Redesigning a minibinder against a cyanobacterial phosphatase-like domain

The target was the beta-lactamase hydrolase-like protein phosphatase-like domain-containing protein from Cyanobacteriota, and the sequence used may be one domain of it. The binder was a 91-residue minibinder. All structures and outcomes described here were predicted by computation, and none was measured in the laboratory.

Target sequence: MFKNITENLAVGSITDVETLTEIQEKGYKTLIDLCPLAEGNKLDEATMKNLGFDYVSIPVSMQTLNQQTLNSFITAVKESSQPIYTRCASGLRASVFTLITLAMQEHWTEEKYQREFNTLGLQHKPNCPLADFAHTCLTE

Starting design: GVKTKRVRAEVFEPLPGVSRKIAELEVEVEEDANYTYDEDDENTVPHVVMKAVEEKLGWDIIDSTEYPEDDPLLAIFEVDGKRYYAVWEVV

This is the structural model for those sequences.
Amino acid sequence: MFKNITENLAVGSITDVETLTEIQEKGYKTLIDLCPLAEGNKLDEATMKNLGFDYVSIPVSMQTLNQQTLNSFITAVKESSQPIYTRCASGLRASVFTLITLAMQEHWTEEKYQREFNTLGLQHKPNCPLADFAHTCLTE
Amino acid sequence: GVKTKRVRAEVFEPLPGVSRKIAELEVEVEEDANYTYDEDDENTVPHVVMKAVEEKLGWDIIDSTEYPEDDPLLAIFEVDGKRYYAVWEVV
């Protein structure tokens, strides 16, 4: 999966070298990787740098699904060279974190957040941890 | 009859620094199937997907499969000490 959210922010689940090379050739400068090492699908920093990316690792798991991790992500989006591609295994964590960041920056309602999330073709179920996290972030 | 939706799944093998897709498949799941794994409900989307993955690969993986709570579109399983993953989406 590769989906543009804005001209400068894309999200997805791409993990193979051939497709990552295509993303870099589109002009993407930074790759933010949300996969934890223990998951087995974390990309390698040296490999990503050799492809031409600035690489940022911000692992997201049940143990790190919290405000501190979101703040690290928000900072990475602000300070990293754009355009930015953010990825995880399915694209779901990448999409949620990117959309929360935009919602906070642009002062979206939760209803707008939900509409933008739905346009990505991804699905939350009520009471899933990512949905609960987004709700908490956008109502506090 | 029972309405269904199509789910596309991909399975990845870990390699140094990246992952390689080793399988892809589509399955039909019930329209109202729960998206979250429940060990007591074999009709959840994750269970239906991973049963199909097991059949396609010919590996015995259901008992080793983990379903991280923070990503209902992801399963992780282990074969001979290697940690593979499967991801899926409704199409």

The starting design met the target with both strands and loops. Near the binder's N-terminus, F12 and S19 lay against target T15, V18 touched target V17, and G17 formed a backbone hydrogen bond with target D44. Binder Y35 rested on target K125. A binder loop running from E69 to L73 covered target S61, M62, S90 and L92, with D70 and D71 each forming a salt bridge to target R93. On the following strands, binder L74, I76, R83, Y85 and V87 faced a patch made of target A38, E39, N41, A89 and S90.

In each round, a script made one or more substitutions in the template, meaning the best design so far, and the variant was compared with that template.

1. The first substitution, E69Y, put an aromatic ring in place of a binder loop glutamate that lay against target M62. The variant ranked far worse, and no reliable binding arrangement was predicted. Tyrosine often pairs well with methionine, but its broad, rigid ring may have fitted this spot less well than a slender, flexible chain.

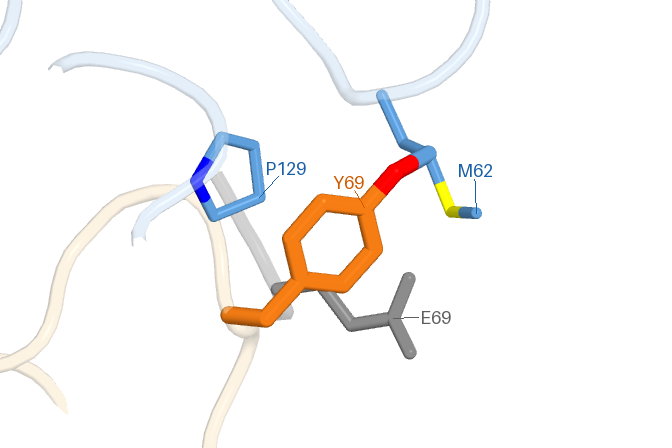
E69Y beside target M62 and P129, with the old side chain in gray, the new one in orange and target residues in blue. Only one of the repeated predictions is pictured each time, with dashes for its possible hydrogen bonds; the discussion ignores those that don't recur across predictions.

2. S19A removed the hydroxyl from a serine on the binder's second strand, which touched target T15 and hydrogen-bonded to it through the backbone. Predicted binding was reduced. Alanine still touched T15, but the hydrogen bond disappeared, as did the contact between binder F12 and T15. Since alanine has the same backbone groups as serine, the loss suggested a small shift of the strand.

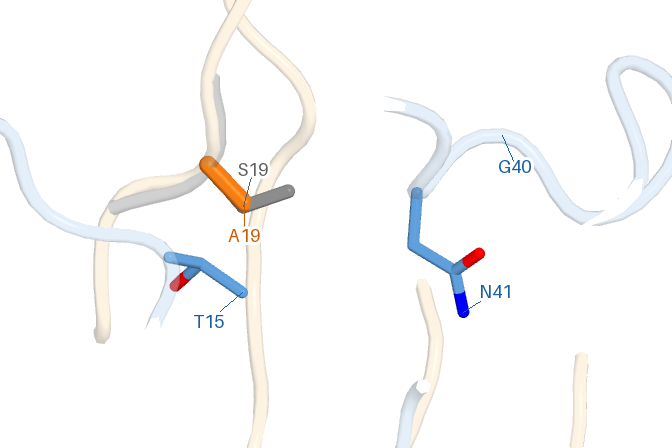
S19A with target T15, G40 and N41.

3. This round combined Y35R, D71E and P72D. In the template, Y35 touched target K125, P72 touched target L92, and D71 met L92 while hydrogen-bonding to target S90 and pairing with target R93. The variant was far inferior by the score and could not be placed with confidence. A positive charge near K125, a longer acid at 71 and the loss of proline's rigidity were all plausible causes, which this round could not separate.

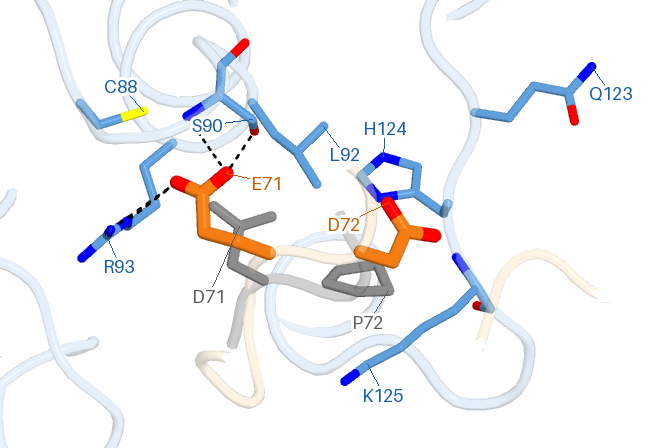
D71E and P72D near target S90, L92, R93 and K125.

4. D71N exchanged the binder aspartate that engaged target S90, L92 and R93 for its neutral amide. Predicted binding was greatly reduced, and no dependable complex emerged. Asparagine is almost the same size and can still form hydrogen bonds, so the result pointed to the negative charge facing R93 as an important feature.

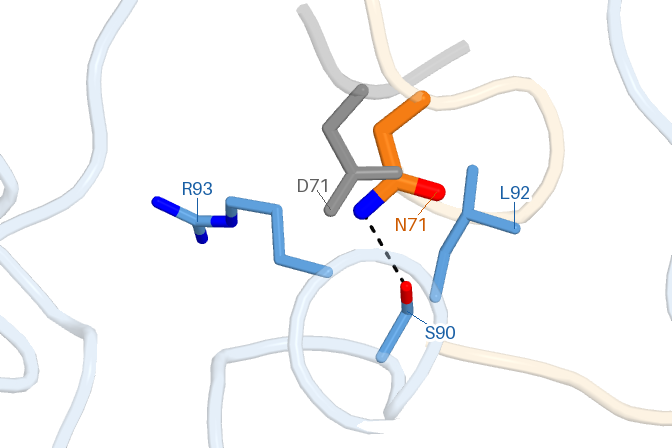
D71N alongside target S90, L92 and R93.

5. E69H, L74Y and R83L were made together. Binder E69 had touched target M62, L74 had rested on target E39 and A89, and R83 had hydrogen-bonded to the backbone of target A38. The combination ranked far worse, leaving the binder's position uncertain. The new rings might have crowded the interface, and leucine could not supply arginine's hydrogen bond, but no single substitution could be blamed.

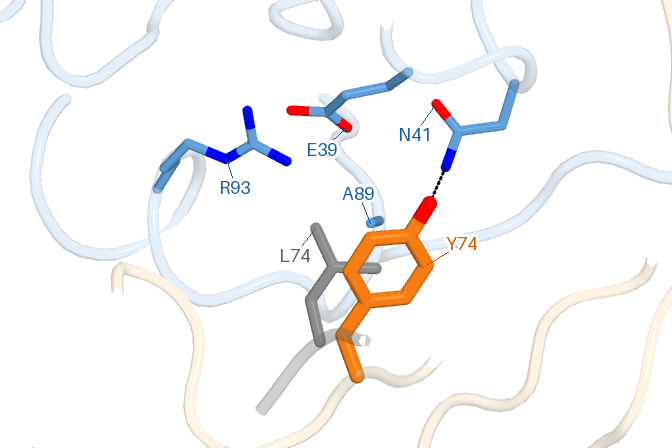
L74Y with target E39, N41, A89 and R93.

6. D70L placed a hydrophobic side chain where the binder's aspartate had touched target S61 and M62 and formed a salt bridge with R93. It was inferior by the score. Leucine reached a wider surface, comprising target V60, S61, M62, L65, R93, P129 and L130. Elsewhere, binder P14 met target G40, binder E69 and P72 engaged target K125 as Y35 left it, and binder Y85 lost target A89. Wider contact apparently did not make up for putting a nonpolar group beside charged R93 and disturbing the surrounding fit.

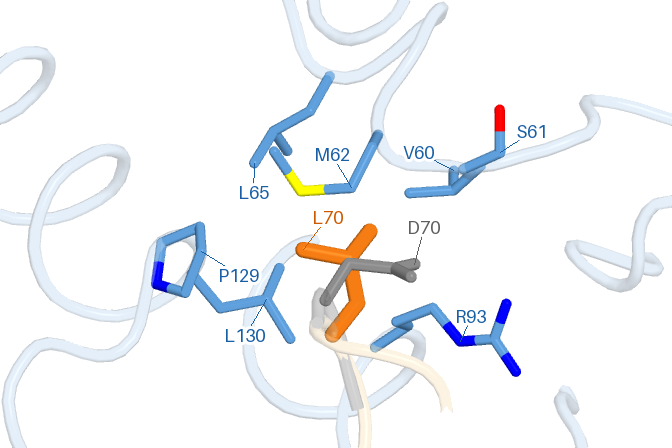
D70L among target V60, S61, M62, L65, R93, P129 and L130.

7. F12L replaced the ring on the binder's first strand that lay against target T15 with a smaller, branched side chain. The variant ranked far worse and had no well-defined placement. That modest contact did not explain so large an effect, although the ring may also have supported the binder's own fold.

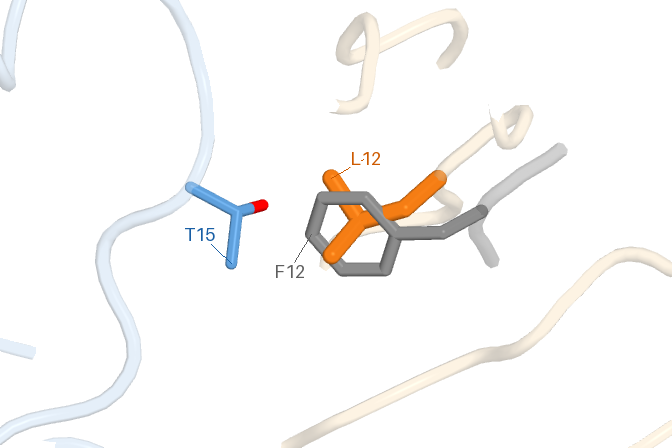
F12L next to target T15.

8. R83I changed only the arginine on the binder's fourth strand that hydrogen-bonded to the backbone of target A38. Predicted binding fell sharply, with no trustworthy structure for the complex. Isoleucine generally suits a strand, but its side chain cannot donate a hydrogen bond, which was a likely source of the loss.

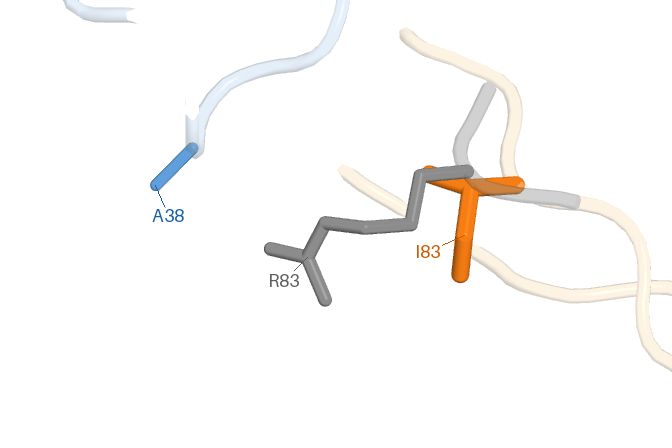
R83I next to target A38.

9. G17Y added a large side chain to the binder loop glycine whose backbone bonded to that of target D44. The variant ranked worse. Tyrosine only grazed target D44 and T47, and the hydrogen bond was gone. Binder P14 gained a contact with target G40, while binder Y85 lost its contact with target A89. Glycine's small size and conformational freedom probably allowed the two backbones to approach closely.

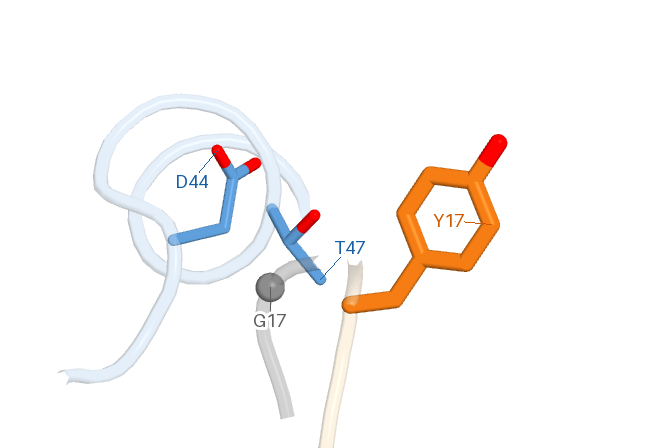
G17Y near target D44 and T47.

10. R83M put a long, flexible, uncharged side chain in place of the arginine that reached the backbone of target A38. It was far inferior by the score, and the binder again lacked a convincing position. With both isoleucine and methionine faring poorly, arginine's charged, hydrogen-bonding tip seemed to matter more than nonpolar bulk.

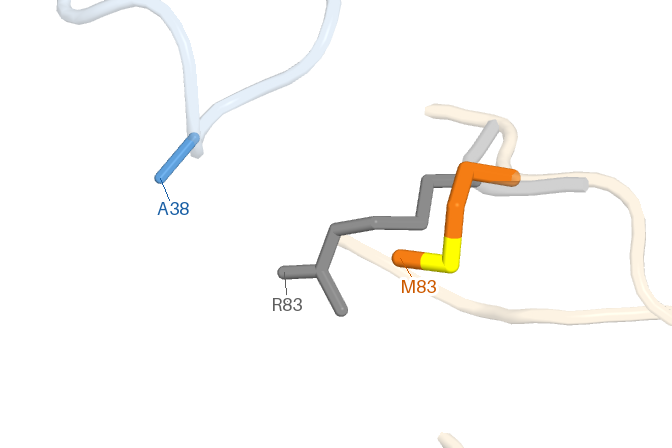
R83M next to target A38.

11. E69K reversed the charge of the binder residue lying against target M62. Predicted binding was improved, and this variant became the template. Lysine kept the M62 contact, and binder P72 gained one with target C128. Its flexible stem could presumably lie along methionine as glutamate's had, while its charge may have eased repulsion within a loop that also carried D70 and D71. No new salt bridge to the target accounted for the gain.

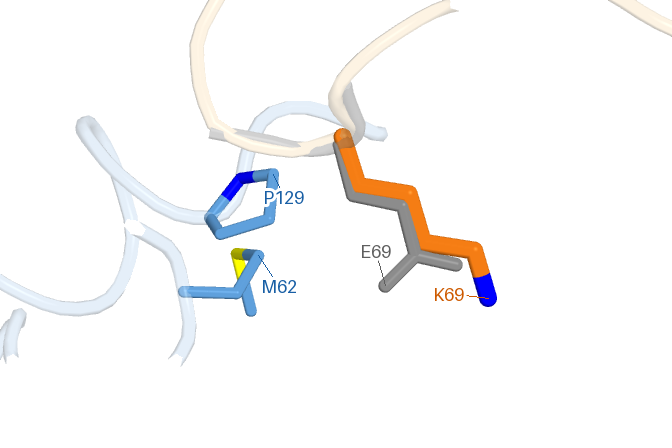
E69K beside target M62 and P129.

12. T36I, K69N and R83Q came next. Binder T36 had no persistent contact with the target, K69 touched target M62, and R83 bonded to the backbone of target A38. The variant ranked far worse than the new template and gave no reliable arrangement. Losing R83 was a reasonable suspect given rounds 8 and 10, since glutamine is shorter and neutral, but the other substitutions could have contributed.

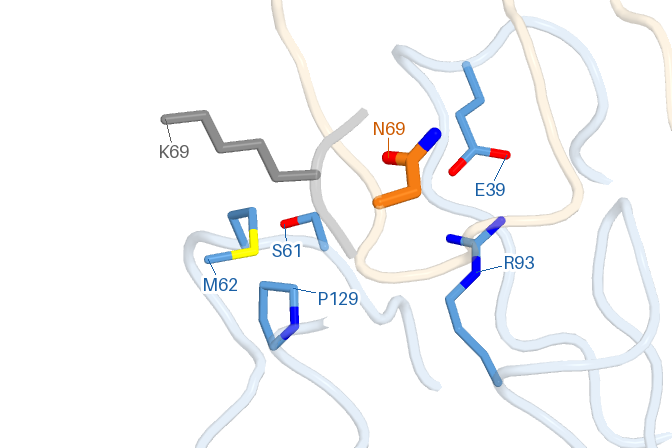
K69N, with the variant laid onto the earlier design's pose, near target E39, S61, M62, R93 and P129.

13. This round joined D70L, D71E and I76R. Both binder aspartates had paired with target R93, D70 also touching target S61 and M62 and D71 bonding to target S90, while I76 lay against target E39. Predicted binding was greatly reduced. Arginine might in principle have paired with E39, but the complex was too uncertain to show this. D70L had already been unfavorable alone, whereas D71E was never tested by itself.

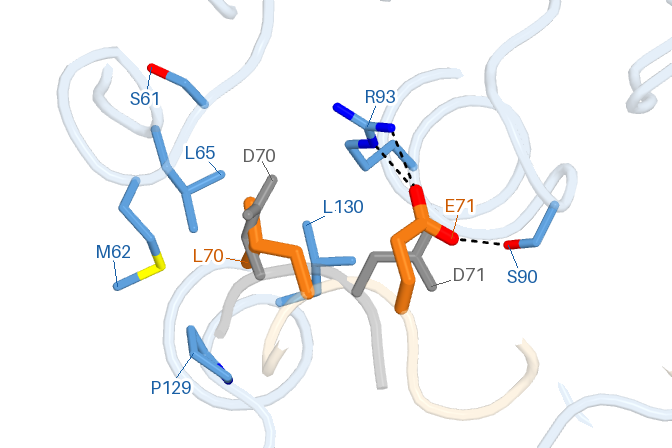
D70L and D71E with target S61, M62, S90 and R93.

14. T36L lengthened a binder loop residue that had made no lasting contact with the target. The variant was superior by the score and became the template, now carrying E69K and T36L. Leucine settled against target N127 and C128. Its longer nonpolar side chain probably closed a gap that threonine could not span, adding contact at a position with no target interaction to lose.

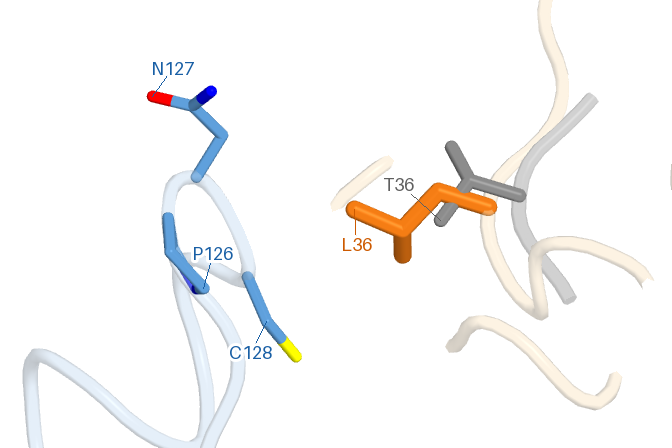
T36L beside target P126, N127 and C128.

15. Y35K replaced the binder tyrosine resting on target K125 with a lysine. It ranked far worse. The new side chain found no consistent partner on the target, and binder V18 lost target V17, although binder P14 gained target G40. Repulsion between the two lysines, together with loss of the earlier contact, was the likely explanation.

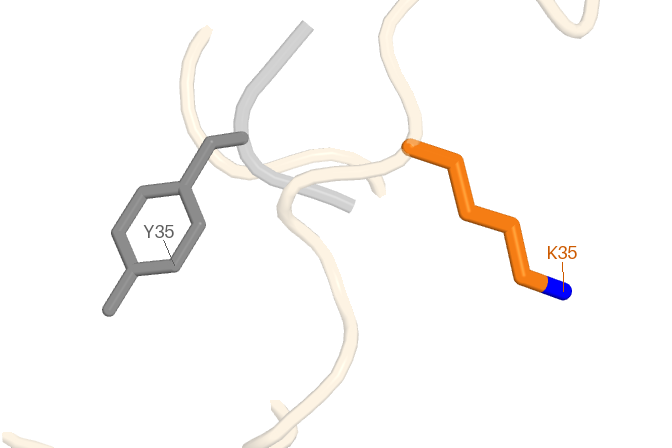
Y35K, with the old binder laid onto the new pose and no target residue close enough to be drawn.

16. D71W introduced tryptophan where the binder's aspartate bonded to target S90, touched L92 and paired with R93. The variant was far inferior by the score, and its placement was unresolved. As in round 4, the negative charge was removed, and here the large ring may also have been hard to accommodate.

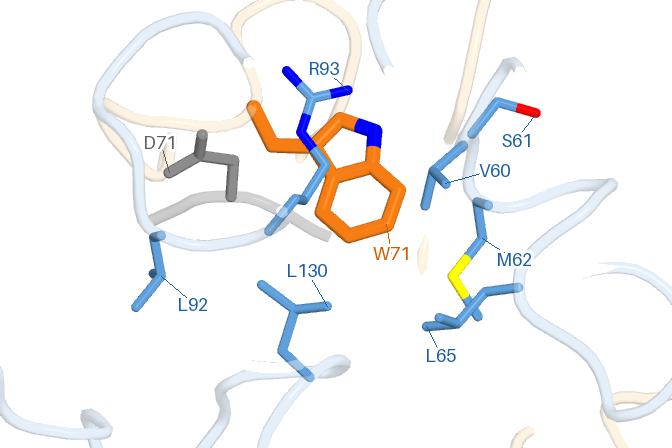
D71W among target V60, M62, L92, R93 and L130.

17. G17W put tryptophan at the binder glycine that shared a backbone hydrogen bond with target D44. Predicted binding was reduced. Tryptophan lay against D44 without preserving the bond, binder V18 lost target V17, and binder P14 gained target G40. Together with G17Y, this suggested that an aromatic side chain here was a poor exchange for a close backbone approach.

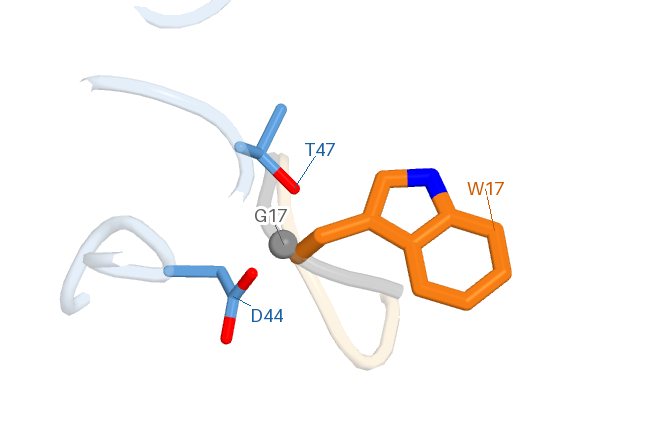
G17W near target D44 and T47.

18. Y35E, S64D and D70Q were made together. Binder Y35 had rested on target K125, and S64 had no regular target contact. D70 had touched target S61 and M62 and paired with R93, but also sat near the like charge of target E39. The variant ranked better and became the template. E35 kept contact with K125 and added a salt bridge, while D64 made no lasting contact. Q70 gave up the salt bridge and the M62 contact, but touched S61 and R93 and hydrogen-bonded to E39. Binder D71 also gained a bond to the backbone of target S90, and binder L74 regained contact with E39. Charge pairing at 35 and relief of repulsion at 70 were both plausible benefits, though none of the three substitutions was isolated.

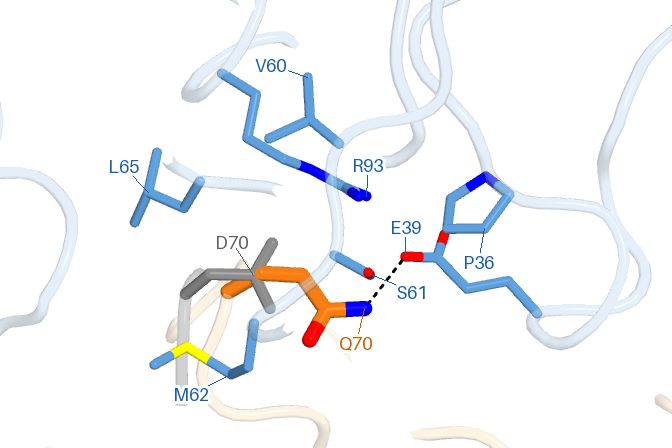
D70Q with target E39, S61, M62 and R93.

The design from round 18 was the best overall. It carried Y35E, T36L, S64D, E69K and D70Q, ranked far better than the starting design, and had a confidently predicted interface.

Final design: GVKTKRVRAEVFEPLPGVSRKIAELEVEVEEDANELYDEDDENTVPHVVMKAVEEKLGWDIIDDTEYPKQDPLLAIFEVDGKRYYAVWEVV

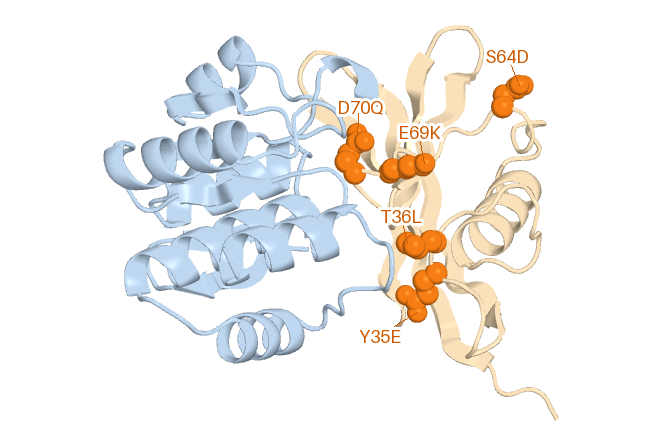
The whole final complex, with the target in pale blue, the binder in pale orange and side chains that differ from the start as orange spheres.

The predictions favored a binder that preserved three polar anchors: aspartate at 71 for target S90 and R93, arginine at 83 for the backbone of target A38, and glycine at 17 for the backbone of target D44. Around them, binder P72, L73, L74, I76, Y85 and V87 supplied mostly nonpolar contact with target E39, N41, A89, S90, L92 and C128, and binder V18 met target V17, though none of these was varied alone. Binder F12 and S19 were also preferred to their replacements, even though neither was among the final contacts.

In the binder's loops, the predictions favored leucine at 36 against target N127 and C128, and lysine at 69 along target M62. With less certainty, because they arrived together, they favored an acid at 35 facing target K125 and a neutral polar side chain at 70 between target E39 and R93. They disfavored lysine at 35, large rings at 17, 69 or 71, leucine at 70, loss of the charge at 71, and nonpolar replacements at 83.